The surface covered by the nanobody was a patch of strands and loops, with both hydrophobic and charged side chains, on an archaeal cyclophilin TM1367-like domain-containing protein. All structures and binding changes described here came from computational prediction rather than experiment.

Target sequence: MSGIRIRTRNGEYRAELDGSDISNAIWLSLPFRTAINMMGGQIYFEMPIDHADPKEMVTKLNVGDIAYWPKVGALCFFYGPTPLSGDDRLPVSRYPVTKIGRMIDDCSSMEDAGDRQHITIEQAF

Starting nanobody: QVQLVESGGGLVQAGGSLRLSCAASGIIFSSYSMAWYRQDPGKQRALVARILTTGFTVYDDSVKGRFTISRDNAKNTVHLQMNSLKPEDTAVYYCNAINLRLLAEYWGQGTQVTVSS

Predicted complex (target, then binder):
């Protein structure tokens, strides 16, 4: 498991990556800074990496999950319900993603990160 | 009305080259990630190459060093230069466009590539 630090305009969040090929490629590409897209309880953005095909793909996730959307090369943070969420209010991705980690800290304040604002992701030991 | 129109497919001998082109209309092209997929009979479409809005490229391992994806945002085109073709490269090749922010995805009609031994 490799640790990362996530900084938004309004907060800082610790997370752990699961040591998969995708998560290792992401970790080795850090530090990384980019503008974000937001859609409901999801932050996502292009994070280009060269990777093998993911083993498992899901659309239903848990709050705190970090996932990769390989079709467009995007890293995703799920901090709350998304537009496709059902009665259980769990995040649902529109496209198949592969889980690669989890946020350790309470991520509810990510709703205030600001669409089109910047995110910075750094290695943490 | 969004259209992706592929061209450049055909029959070629092993070891030869082809250049696939995809012309896009009805989108703000520079905001779309572009890709080429292939489809073998009875199988799902598989990624061959992708070029992100930033220009970053990703290739399937089987085509690295032989195929090159490129984009021309001024002409709204994406290309796949296919060199050192092998019979196993025979497939229908599809152009794909995805806008990450709009979550919009479009496909072309496909173009046949046939590589004879």

Numbering runs sequentially along each chain, without an antibody scheme. Every substitution was in the nanobody, and each candidate was built on the running best and compared with it.

The first candidate combined Y to D at position 59 in CDR2 with L to S at position 100 in CDR3. Y59 had no steady target contact, whereas L100 nestled among target Y44, F45, E46, W69, V72 and A74. Predicted affinity fell sharply, and no reliable bound arrangement emerged. Taking a leucine out of such hydrophobic surroundings was the likelier cause, although the substitutions were not separated.

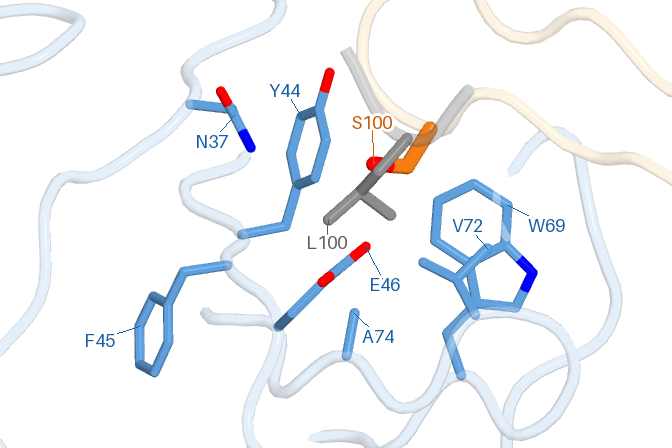
L to S at position 100 is shown near target Y44, F45, W69 and V72, with the old side chain gray, the new one orange and target residues blue. In every panel, a dashed line is a polar contact in that particular model; the description keeps to bonds found in a majority of the models.

Next came F to S at position 56, where the CDR2 ring rested against target P48 and I49. This candidate was inferior by the score and could not be placed confidently on the target. In this background, the ring may have been needed to hold CDR2 against that loop.

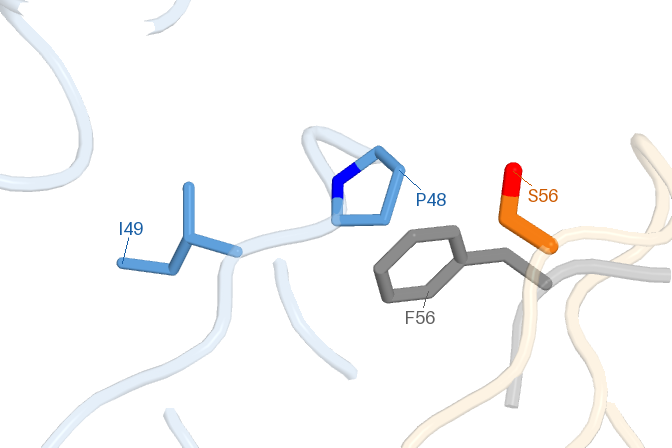
F to S at position 56 is shown with target P48 and I49.

Another candidate paired L to F at position 52 with V to T at position 58, both in CDR2. L52 lay against target E46 and P48, and V58 grazed target I49. Predicted affinity rose, making this the running best. F52 kept the leucine's contacts and also reached target V72 and G73, while T58 still only grazed I49. Elsewhere, binder R101 gained a hydrogen bond to the target I36 backbone, and binder R50 lost its bond to target P70 and its packing on K71. The broader ring plausibly filled the space better, but this pair alone could not assign the credit.

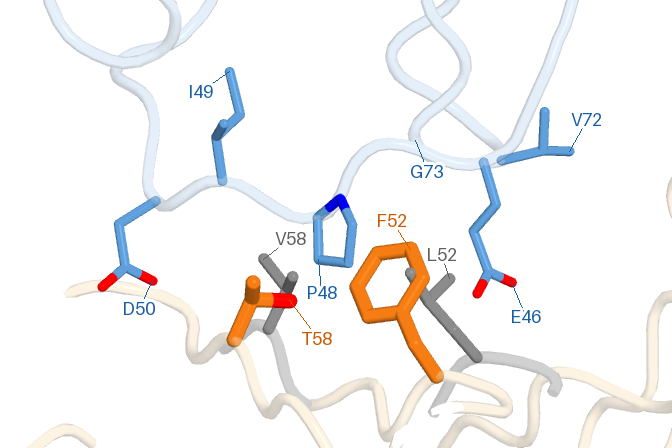
L to F at position 52 and V to T at position 58 are shown with target E46, P48, I49, V72 and G73.

F to M at position 52 then replaced the ring that spanned target E46, P48, V72 and G73. The substitution was predicted to be damaging, so F52 stayed. Methionine retained only E46 and P48, and binder R50 regaining its bond to the target P70 backbone did not make up the difference. A flexible chain apparently covered this spot less well than a flat ring.

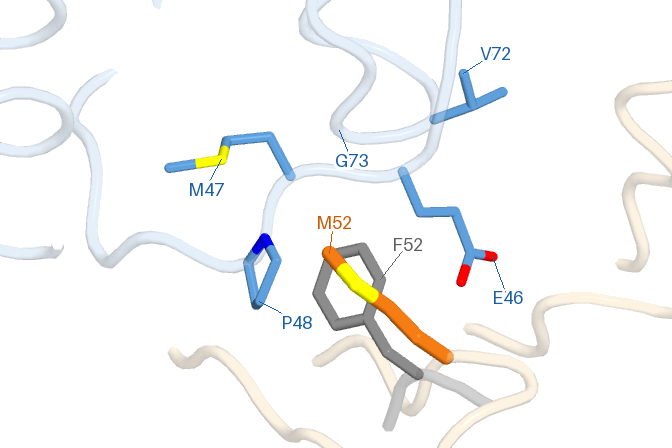
F to M at position 52 is shown with target E46, P48, V72 and G73.

F to S at position 56 was tried again, now alongside F52 and T58, with the old ring still lying on target P48 and I49. The candidate was superior by the score and became the running best. S56 kept contact with P48, binder T58 settled onto P48 and I49, and framework K64 packed against target D50. Removing the ring may have let T58 move in, with the earlier substitutions supplying support that the starting design lacked. The same substitution had thus given opposite results in different backgrounds.

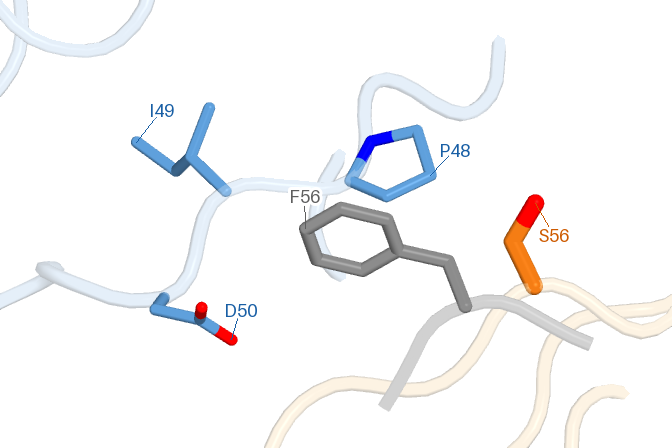
F to S at position 56 is shown with target P48, I49 and D50.

R to P at position 50 in CDR2 came together with L to V at position 103 in CDR3. R50 donated a hydrogen bond to the target K71 backbone, and L103 sat against target M39, W69, R94 and Y95. The pair was predicted to be severely damaging, and the modelled complex was unreliable. Proline could not supply that bond and might have distorted the nanobody, while valine had less reach than leucine. Either could have been responsible.

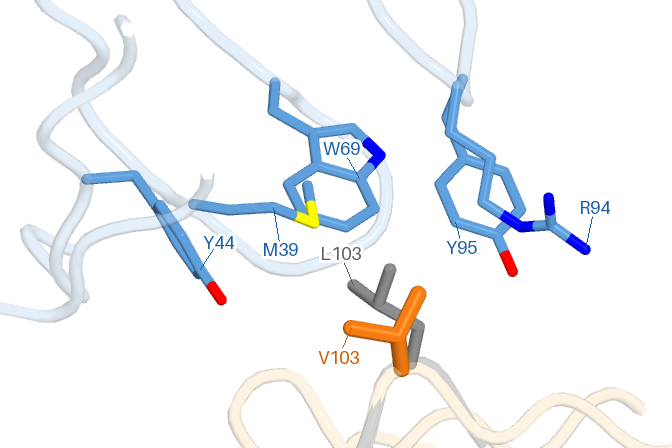
L to V at position 103 is shown with target M39, W69, R94 and Y95.

The following candidate carried Y to W at position 59 and I to L at position 98 in CDR3. By now the Y59 backbone was hydrogen-bonded to target D50, and I98 touched target V72. Predicted affinity fell. L98 kept the V72 contact, but W59 only brushed D50, and binder T58 and K64 stopped packing on it too. This suggested that tryptophan had disturbed the fit around D50, though a cost from L98 could not be excluded.

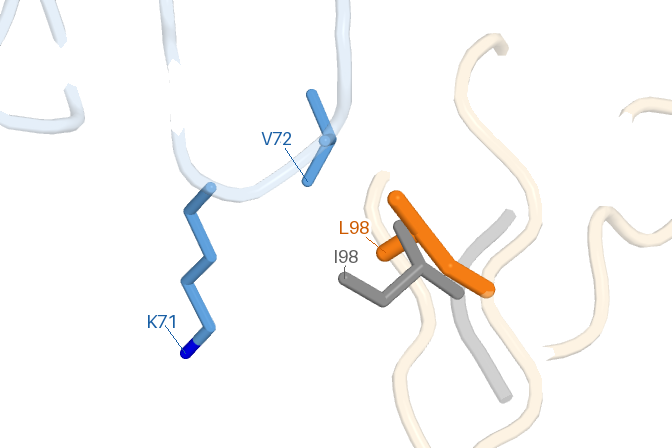
I to L at position 98 is shown with target K71 and V72.

In CDR1, S to L at position 33 replaced a small side chain that scarcely reached target E46. This was predicted to be advantageous, and L33 joined the running best. The leucine packed against E46, while binder L100 gave up its own contact with that residue. Glutamate has a nonpolar stem beneath its charged tip, and covering that stem may have explained the gain.

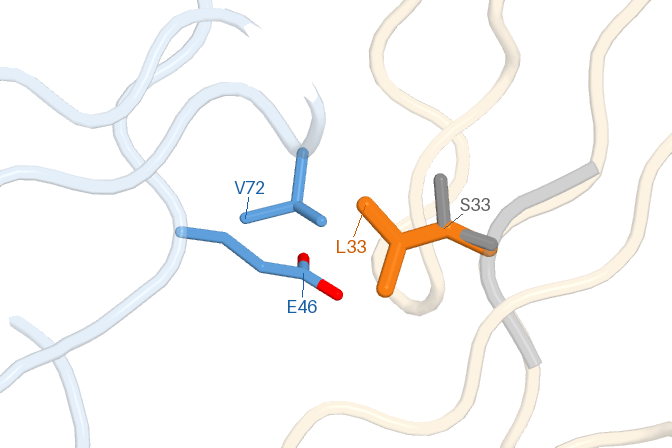
S to L at position 33 is shown with target E46 and V72.

R to M at position 50 was then combined with T to Y at position 54, also in CDR2. R50 bonded to the target K71 backbone and leaned on V72, while T54 had only a glancing contact with target E46. By the score, the result was far inferior. M50 preserved the V72 packing but lost the hydrogen bond, and Y54 merely skimmed target T34, A35 and E46. The missing bond was a reasonable suspect, although tyrosine might have contributed.

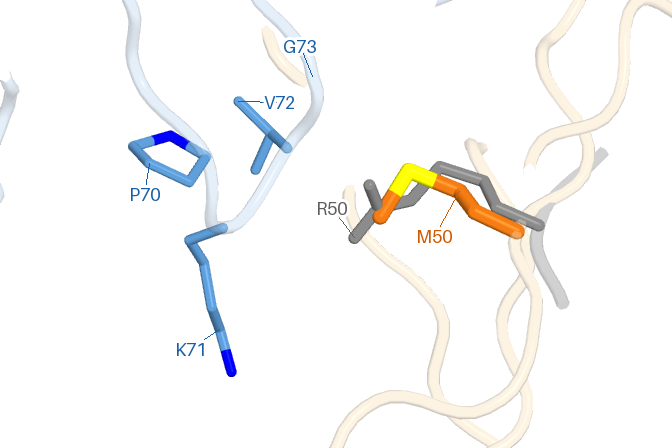
R to M at position 50 is shown with target P70, K71, V72 and G73.

Two arginines entered CDR2 together, through T to R at position 53 and S to R at position 56. T53 packed on target E46 and hydrogen-bonded to it through both backbone and side chain, and S56 touched target P48. There was a large fall in predicted affinity. R53 formed a salt bridge with E46 in place of those close contacts, and R56 still touched P48. An exposed charge pair was perhaps a poor trade for threonine's snug fit, but the bulk added at position 56 could also have mattered.

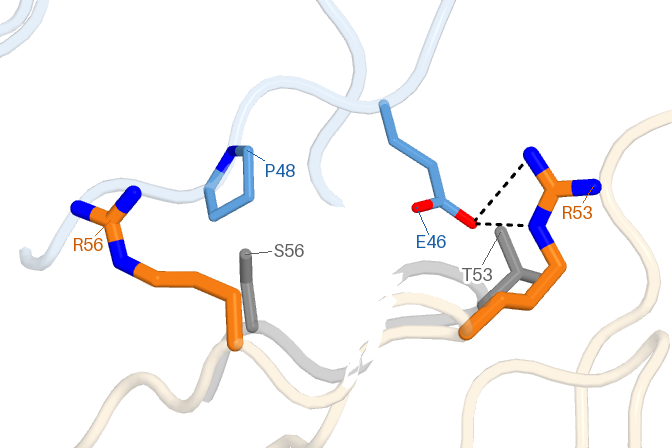
T to R at position 53 and S to R at position 56 are shown with target E46 and P48.

R to L at position 50 was tested alone, replacing the arginine that engaged the target K71 backbone and V72. It proved far inferior by the score. Like methionine, leucine kept the V72 contact without the hydrogen bond. Binder T58 also came away from target I49, and binder L103 from target Y95. With no second substitution to blame, this suggested that hydrophobic contact could not replace arginine's polar tip.

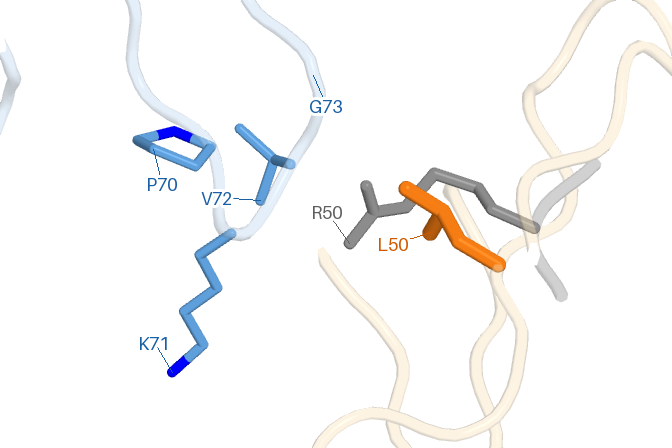
R to L at position 50 is shown with target P70, K71, V72 and G73.

Y to G at position 59 removed the side chain from a residue whose backbone bonded to target D50. It was predicted to be tolerated, with essentially no change, and the running best kept Y59. Glycine made the same backbone hydrogen bond, which probably explained why the ring was dispensable for this contact.

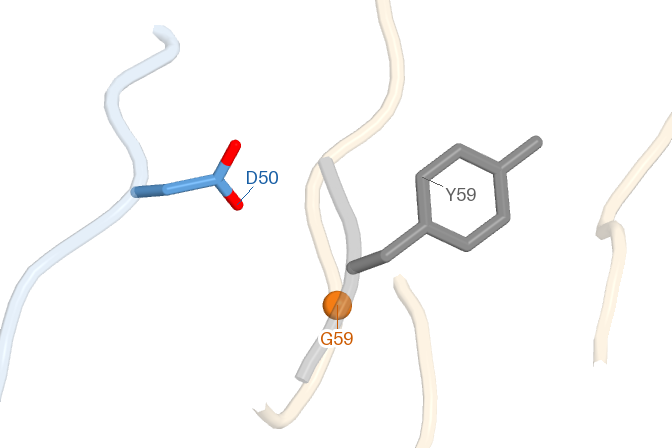
Y to G at position 59 is shown with target D50.

F to L at position 52 restored the original residue where the ring now touched target E46, P48 and G73. Predicted affinity fell steeply. Leucine kept E46 and P48 but missed G73, while binder L33 lost target E46 and binder T58 lost target I49. As with methionine, binder R50 recovered its bond to target P70 without rescuing the design. The phenylalanine seemed both to extend the contact surface and to help seat its neighbors.

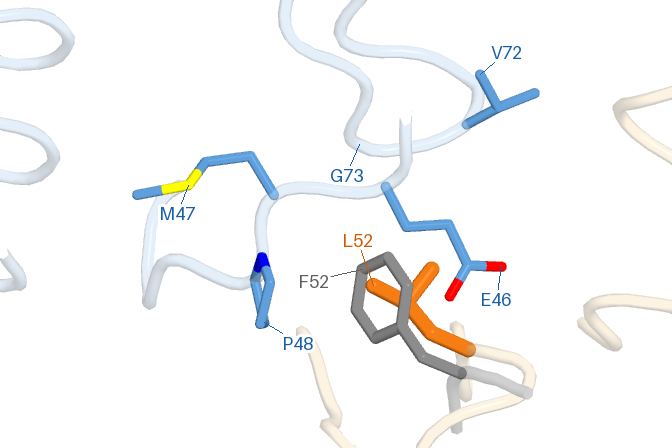
F to L at position 52 is shown with target E46, P48, V72 and G73.

T to W at position 58 was paired with R to I at position 101 in CDR3. T58 lay along target P48, I49 and D50. R101 hydrogen-bonded to target N37, formed a salt bridge with D115 and packed against the like-charged R116. The combination was predicted to be highly damaging. W58 contacted target H51 instead of the earlier stretch of loop, and I101 only grazed target N37, Y44 and R116. Both sites lost their fit, so the cost could not be divided between them.

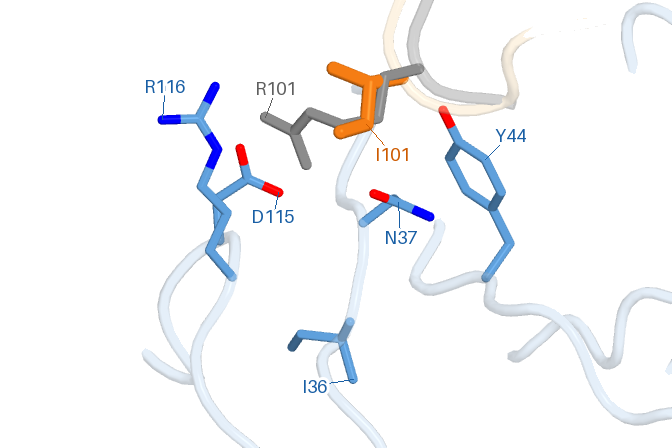
R to I at position 101 is shown with target N37, Y44, D115 and R116.

A further candidate joined R to Y at position 50 with T to H at position 53. The old residues bonded to the target K71 backbone and to target E46, respectively. Predicted affinity dropped greatly, and no trustworthy binding geometry was found. The rings may have been unable to reproduce those hydrogen bonds, but there were no dependable contacts to confirm it.

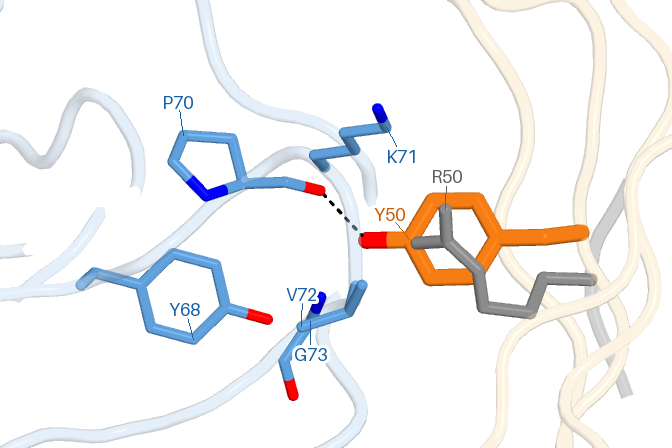
R to Y at position 50 is shown with target Y68, P70, K71, V72 and G73.

The overall best design carried S to L at position 33, L to F at position 52, F to S at position 56 and V to T at position 58. It was far superior to the start by the score, and its interface was modelled with confidence.

Final nanobody: QVQLVESGGGLVQAGGSLRLSCAASGIIFSSYLMAWYRQDPGKQRALVARIFTTGSTTYDDSVKGRFTISRDNAKNTVHLQMNSLKPEDTAVYYCNAINLRLLAEYWGQGTQVTVSS

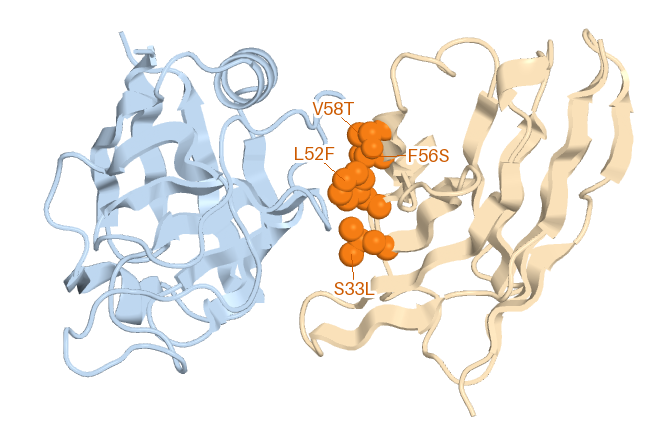
The final complex is shown with the target pale blue, the binder pale orange and the side chains that differ from the start as orange spheres.

For this target, the predictions most clearly favored arginine at binder position 50 to bond with the target K71 backbone, phenylalanine at 52 over target E46, P48 and G73, and leucine at 33 against E46. Serine at 56 was favored only once F52 and T58 were present, with T58 lining target P48 through D50. Position 59 contributed through its backbone and did not need a ring.

On weaker evidence from paired substitutions, the predictions favored keeping threonine at 53 for target E46, isoleucine at 98 by V72, leucines at 100 and 103 on the hydrophobic patch around W69, and arginine at 101 for N37 and D115. Binder K64 and E105 formed salt bridges with target D50 and K71, respectively, but were never varied. The things to avoid were losing the hydrogen bond from position 50, exchanging the ring at 52 for an aliphatic chain and, more tentatively, putting bulky residues at 53 or 58 or shrinking the CDR3 leucines.